# Nanobody substitutions at the interface with a staphylococcal DUF7149 protein

The target was the DUF7149 domain-containing protein from Staphylococcus pseudintermedius.

Target sequence: MMSKEKLNTKAFQEIIAYYLNERLIYKNLEIKKVIITNGLSWFIIEAKEIEKYFFKNKNLIDLVTKFYNNQLSSNKTDFLYSEVIAPEIDKSIEKGITIAHFDLRHALKQGDKIEIKKII

Starting nanobody, numbered sequentially along the chain: QVQLQESGGGLVQAGGSLRLSCATSTHLSDLAYMAWFRQAPGKEREFVAVLRLRLDLTDYANSVKNRFTISRDNAKNTVYLQMNSLKPEDTAVYYCAALRRGSYWGRLENYDNWGQGTQVTVSS

Here is the predicted structure of the unmutated complex.
């Protein structure tokens, strides 16, 4: 699903929404990274990147806050993902958010060696 | 496949007004965004305005803020661009675009469907 060619997936949207909920509702400052993986392909985003591109985005935070207060036209989570989070993911990628990626399939194909490459 | 038809372009003197229309072949409720882009001769196509239909929010390029207004008529499945205080720099072919899914509205590669364009010419 998530790949280097298609980063803006439901998985990415879900983990950003989760991070923002933890920060806004529960005031949780302990999340240091988020990880999206299928066991072989791994995408890792540092909390400082999520703070920079999402939590410090005032318009985004206003919409997310309104969503959790039932002040938008829908309270369905797919609405939050597609209408509110997804556009901001695209913007963050265009602005150069850092996402680390490695793929164990490349290492397995070349024997027991694992290569880790930074993609953004 | 959504079909889009622009109308309302023409020649107008600086300081004048025009209203562009974009009729769609589908209900506006089926779309996430309706947007206007424009392309001046020798320039790249650029974002003008978006109506985020499901949030009922609008956004504008800085160059047209407070002069242009995007709006809709759900019964006619039509979106409008009211252009006031027109300048020669607004001269361009104006394109209507539609997007079914949440994505960044300012990136033209994200749009699923485009109209044929309508010429707006602003004389000094």
């Amino acid at each position: 699903m998530m790949s280097k060619e298609k980063l803006n997936t439901k998985a990415f949207q879900e983990i950003i929404a989760y991070y923002l909920n933890e920060r806004l509702i529960y005031k949780n400052l302990e999340i240091k990274k988020v990880i999206i993986t299928n066991g072989l392909s791994w995408f890792i985003i540092e909390a400082k990147e999520i703070e920079k591109y999402f939590f410090k985005n005032k318009n985004l935070i206003d919409l997310v806050t309104k969503f959790y207060n039932n002040q938008l036209s829908s309270n369905k989570t797919d609405f939050l993902y597609s209408e509110v989070i997804a556009p901001e993911i695209d913007k963050s990628i265009e602005k150069g958010i850092t996402i680390a990626h490695f793929d164990l399939r490349h290492a397995l194909k070349q024997g027991d060696k694992i290569e880790i490459k930074k993609i953004i | 496949q959504v079909q889009l038809q622009e109308s309302g372009g023409g020649l107008v003197q600086a300081g004048g007004s025009l209203r562009l229309s974009c009729a769609t072949s589908t209900h506006l409720s089926d779309l996430a965004y309706m947007a206007w882009f424009r392309q001046a001769p020798g320039k790249e196509r650029e974002f003008v305005a978006v109506l985020r239909l499901r949030l009922d929010l609008t956004d504008y390029a800085n160059s047209v803020k407070n002069r242009f207004t995007i709006s809709r008529d759900n019964a006619k499945n039509t979106v409008y661009l009211q252009m006031n205080s027109l300048k020669p720099e607004d001269t361009a072919v104006y394109y209507c675009a539609a997007l079914r899914r949440g994505s960044y509205w300012g990136r033209l590669e994200n749009y699923d469907n485009w109209g044929q364009g309508t010429q707006v010419t602003v004389s000094s």

All structures and binding effects described here were predicted by computation, not measured.

## Contacts across the three CDRs

The nanobody variant L57I/S103A outperformed the starting design in silico. In CDR2, I57 lay against target L63, as the leucine had. In CDR3, S103 had hydrogen-bonded to target D90, whereas A103 only grazed target P87 and D90. Binder L55 also gained contact with target V84. The serine's hydrogen bond was evidently dispensable in this combination, but neither substitution could be credited alone. Both were carried forward in the running best.

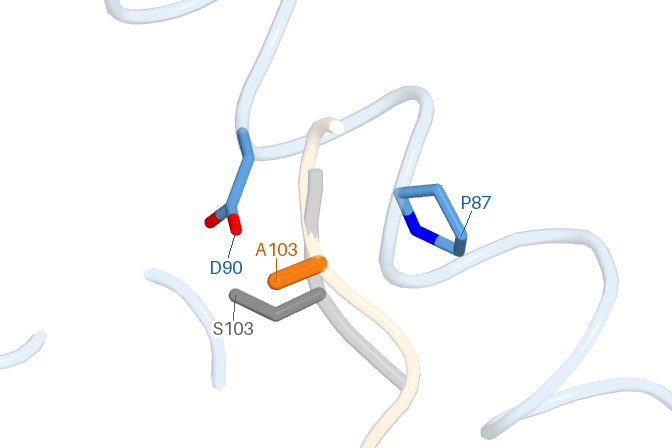
S103A near target P87 and D90, with the old side chain in gray, the new one in orange and target residues in blue. Dashes in these pictures mark polar contacts in a single prediction; the text follows the consensus of the predictions, so the two can differ.

L55D was predicted to impair binding severely and was not kept. The CDR2 leucine had rested on a hydrophobic patch formed by target L72, F79 and V84, and with aspartate no reliable complex emerged. A carboxylate is costly to strip of water, and this one would probably also have faced repulsion from target E83.

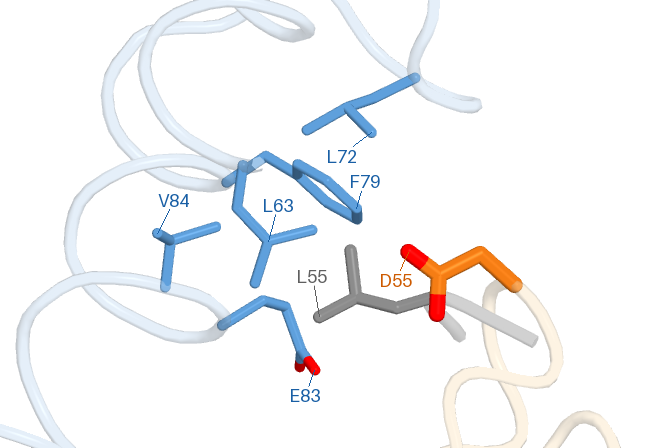
L55D laid onto the earlier design's pose, with target L63, L72, F79, E83 and V84.

Predicted affinity fell with Y33D in CDR1. The tyrosine had only brushed target P87, and the aspartate made no consistent contact. Binder N110 gained a hydrogen bond to target D90, but binder L55 lost target L72 and V84. These distant changes suggested that Y33 helped to position the binding loops.

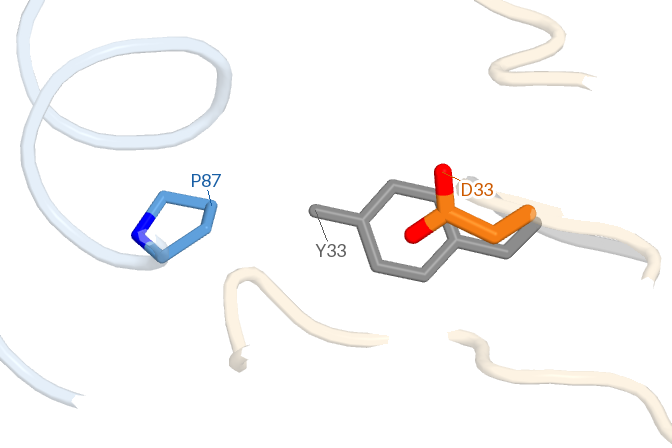
Y33D beside target P87.

A103D also underperformed the running best in silico. Where alanine had lightly touched target P87 and D90, aspartate placed a negative charge close to that of D90, and binder L55 lost its contact with target V84. Repulsion between the carboxylates was the likely cause.

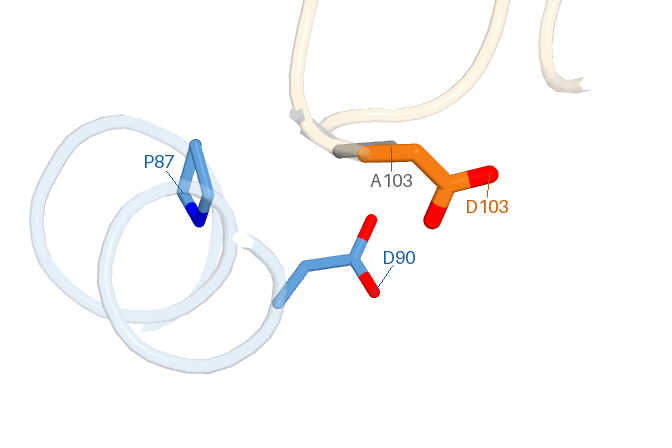
A103D with target P87 and D90.

## CDR2 at the hydrophobic patch and target E83

L55W was expected to reduce affinity sharply. The leucine's fit against target L72, F79 and V84 gave way to a complex that could not be modelled with confidence. Since tryptophan is also hydrophobic, the result suggested that the patch was selective for size and shape.

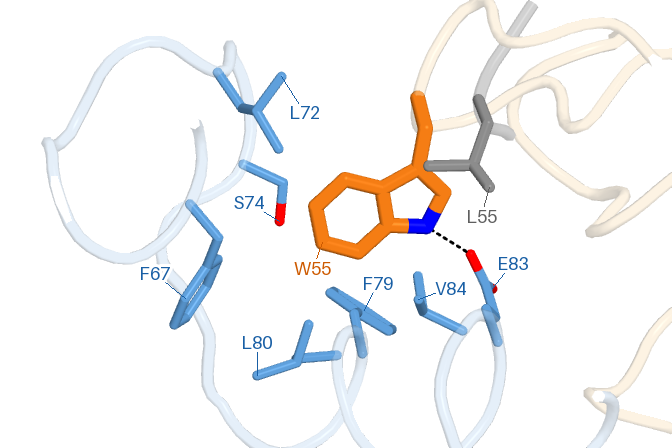
L55W among target F67, L72, S74, F79, L80, E83 and V84.

With R52I, predicted affinity dropped steeply. The CDR2 arginine had hydrogen-bonded to the backbone of target E83, and the isoleucine variant had no dependable binding mode. A short aliphatic side chain cannot donate that bond, and it also lacks the positive charge that probably suited this acidic stretch of target helix.

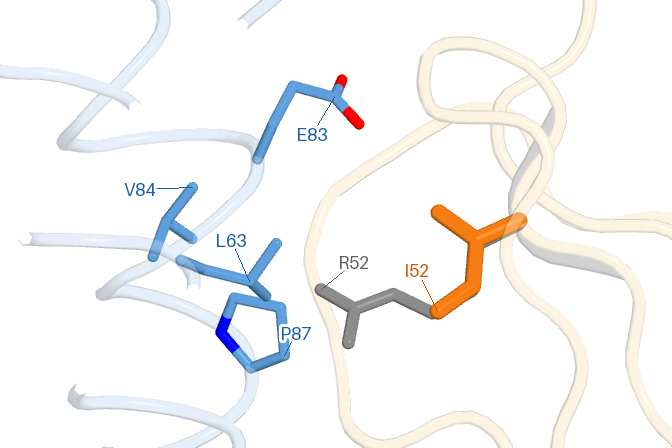
R52I superimposed on the earlier design's pose, with target L63, E83, V84 and P87.

L55P underperformed the running best by a wide margin in silico. No convincing arrangement replaced the leucine's contacts with target L72, F79 and V84. Proline has less reach than leucine and constrains the backbone, so it may have both vacated the patch and distorted CDR2.

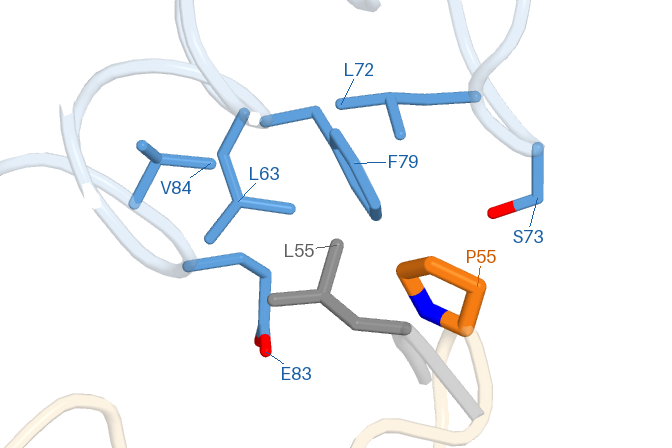
L55P placed on the earlier design's pose, with target L63, L72, S73, F79, E83 and V84.

L55Q was predicted to impair binding, though less drastically. Glutamine left target L72, F79 and V84, instead touching target L63 and hydrogen-bonding to the backbone of target E83. Its neighbours shifted too: binder R52 exchanged its bond to that backbone for a salt bridge with target E88, binder R54 lost its backbone hydrogen bond to target S73, and binder I57 lost target L63. The new polar contacts apparently did not compensate for this rearrangement. The running best remained L57I/S103A.

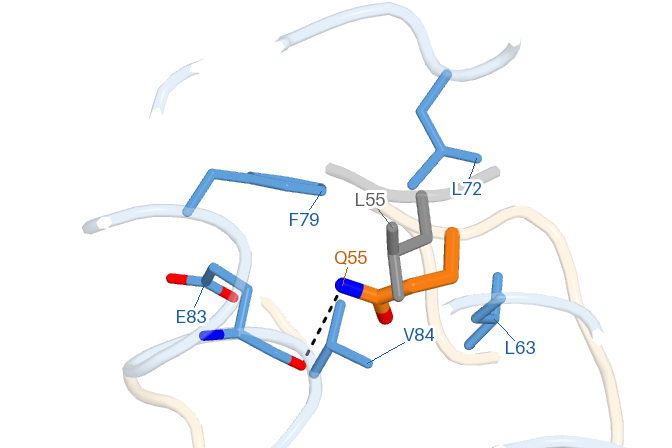
L55Q with target L63, L72, F79, E83 and V84.

## CDR3 along the acidic helix

G106R was expected to enhance affinity and was incorporated into the running best. Neither the glycine nor the arginine made a stable contact with the target, so the contacts did not explain the gain. The arginine may have added long-range attraction to the acidic helix, or replacing glycine may have stiffened CDR3.

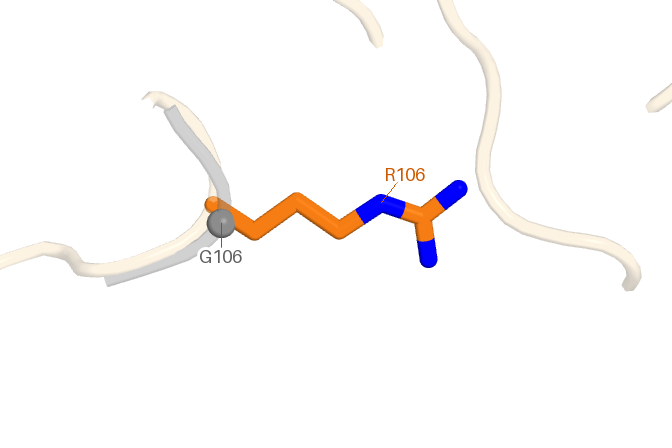
G106R, with no target residue close enough to be drawn.

A103M left predicted affinity essentially unchanged and was not adopted. Methionine, like alanine, only skimmed target P87 and D90. Additional packing of binder L55 against target E83 and of binder R107 against target E94 brought no net benefit. Position 103 thus appeared to have room for a larger neutral side chain without rewarding it.

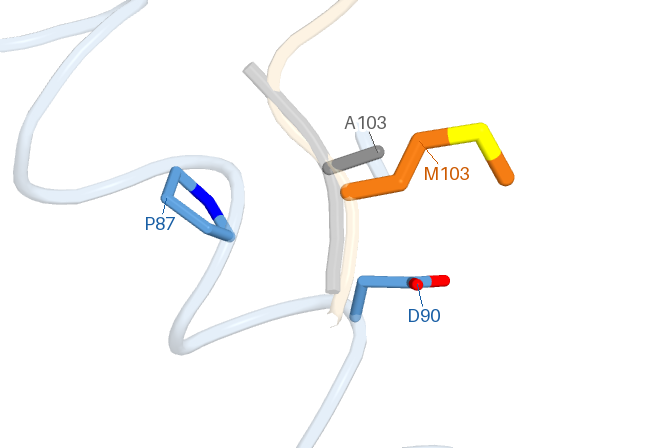
A103M next to target P87 and D90.

Predicted affinity rose with G102N, which joined the running best. Glycine had made only glancing contact with target S82, A86 and P87. Asparagine settled against target S82 and E83, hydrogen-bonding to the backbone of S82 and to E83, while binder L55 gained contact with E83. The compact amide seemed to fill an underused space while supplying donors to the acceptors around it.

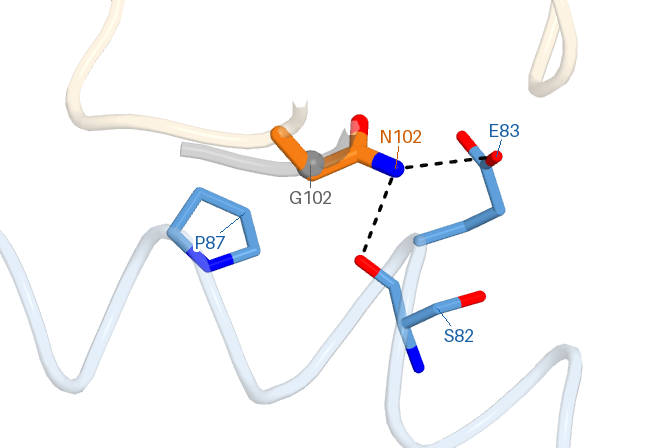
G102N with target S82, E83 and P87.

N102F was expected to reduce affinity relative to this new running best. Phenylalanine still lay against target S82 and E83 but formed none of the asparagine's hydrogen bonds. This supported the inference that the site rewarded polar interactions more than bulk.

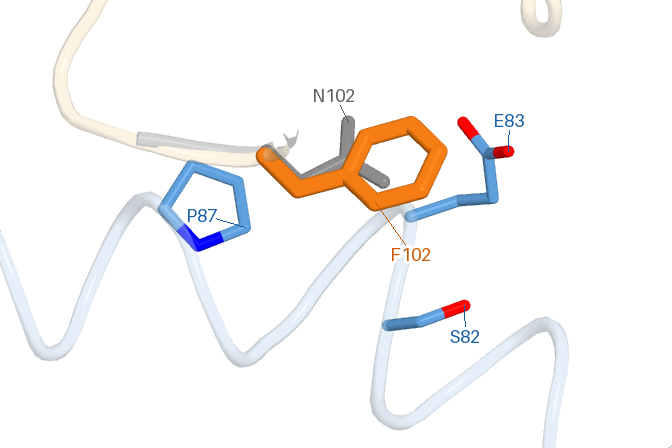
N102F with target S82, E83 and P87.

## Aromatic and basic side chains around the helix

R52K/Y104K was predicted to impair binding markedly. Binder R52 had bonded to the backbone of target E83. Binder Y104, in CDR3, had formed a backbone hydrogen bond to target D90 and by this stage lay across target D90, K91 and E94. The variant yielded no trustworthy complex. Lysine lacks both arginine's spread of hydrogen-bond donors and tyrosine's flat ring, so either replacement could have been responsible.

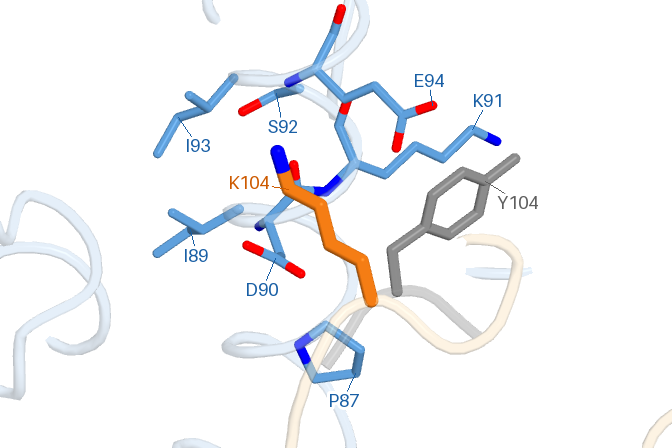
Y104K overlaid on the earlier design's pose, with target P87, I89, D90, K91, S92, I93 and E94.

Y33L underperformed in silico. The tyrosine's slight contact with target P87 disappeared, and leucine found no steady partner on the target. Binder N102 gained packing against target P87 and lost it against target S82. As with aspartate at position 33, contacts changed on another loop, consistent with an indirect supporting role for the tyrosine.

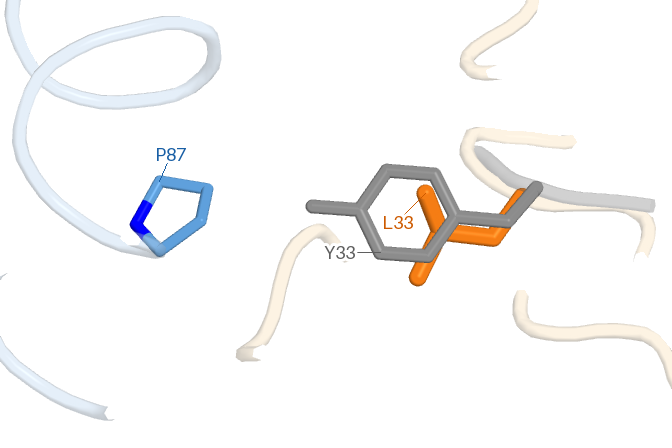
Y33L near target P87.

For Y33W/R107F, predicted affinity fell far below that of the running best. Binder Y33 had been at the margin of target P87, and binder R107, in CDR3, had formed a salt bridge with target E94. No binding mode could be assigned with confidence to the variant. Phenylalanine could not preserve the charge pair, and tryptophan may have crowded the loops, but their effects were not separated.

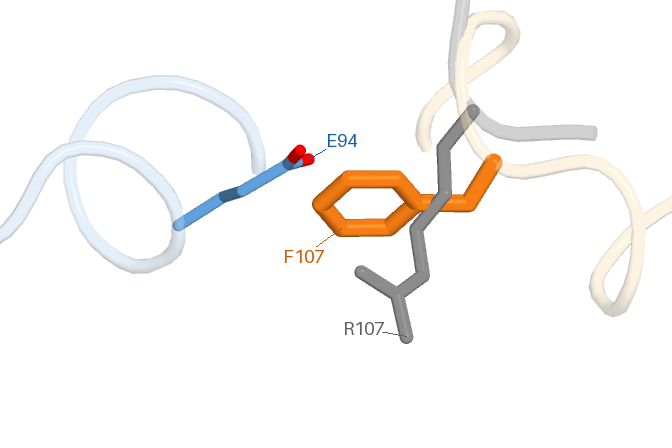
R107F mapped onto the earlier design's pose, with target E94.

Y104L was expected to reduce affinity greatly. The tyrosine had covered target D90, K91 and E94, with a backbone hydrogen bond to D90, whereas the leucine variant had no well-defined placement on the target. Leucine retains the same backbone groups, so the loss pointed to the side chain. A broad ring probably covered this stretch of helix better and held the backbone in position.

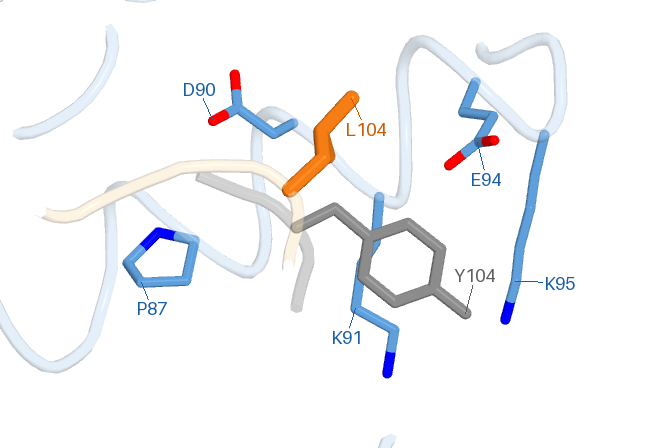
Y104L with target P87, D90, K91, E94 and K95.

Y33R was predicted to impair binding substantially. Arginine grazed target E83 as well as P87, which the tyrosine had also brushed, but formed no salt bridge. These faint contacts did not account for the size of the loss. Removal of the ring's support is one possibility, and a positive charge near an acidic target residue was evidently no substitute.

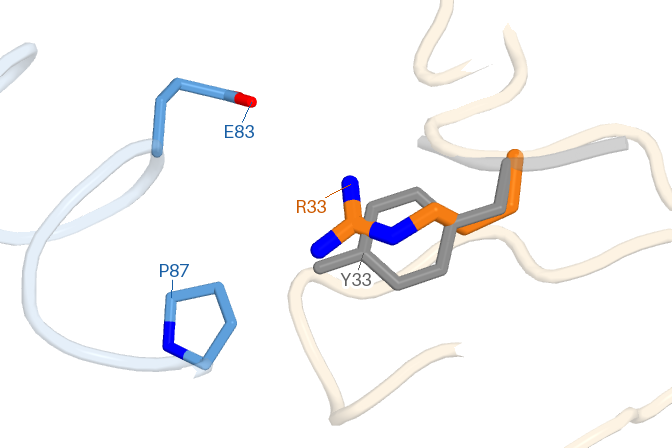
Y33R with target E83 and P87.

## The resulting interface

The best design overall carried L57I/G102N/S103A/G106R. It far outperformed the starting nanobody in silico, and its interface was predicted with confidence.

Sequence of the best design: QVQLQESGGGLVQAGGSLRLSCATSTHLSDLAYMAWFRQAPGKEREFVAVLRLRLDITDYANSVKNRFTISRDNAKNTVYLQMNSLKPEDTAVYYCAALRRNAYWRRLENYDNWGQGTQVTVSS

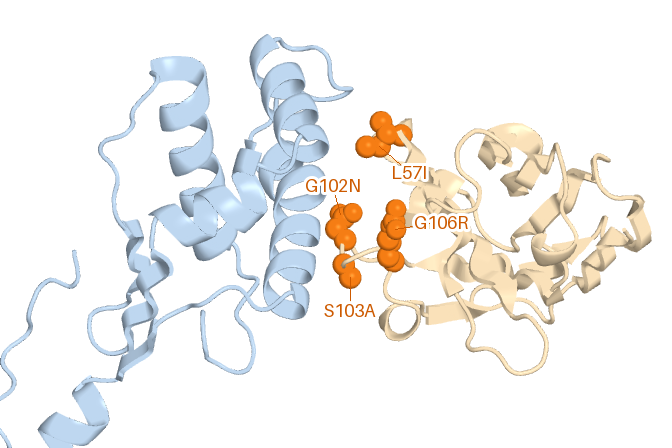
The whole final complex, with the target in pale blue, the binder in pale orange and the side chains that differ from the start as orange spheres.

In CDR2, the predictions favored a medium-sized aliphatic side chain at binder position 55, where leucine finally rested on target F79, E83 and V84, with I57 alongside on target L63. They favored arginine at position 52, donating a hydrogen bond to the backbone of target E83. Binder R54 added a salt bridge to E83 and a backbone hydrogen bond to target S73, although it was never varied.

In CDR3, the predictions favored a compact hydrogen-bonding amide at position 102, facing target S82 and E83, and tyrosine at 104, lying across target D90, K91 and E94. Arginine was preferred to glycine at 106 despite making no steady contact. Binder W105 on target P87 and binder R107 paired with target E94 completed the interface, though neither was tested alone. Position 103 accepted neutral side chains as different as alanine and methionine.

The predictions argued against a charged, polar, oversized or backbone-constraining residue at binder position 55, an acid at 103 beside target D90, and the loss of hydrogen bonding at 52 or 102. They also favored leaving both Y104 and Y33 in place, even though Y33 scarcely reached the target.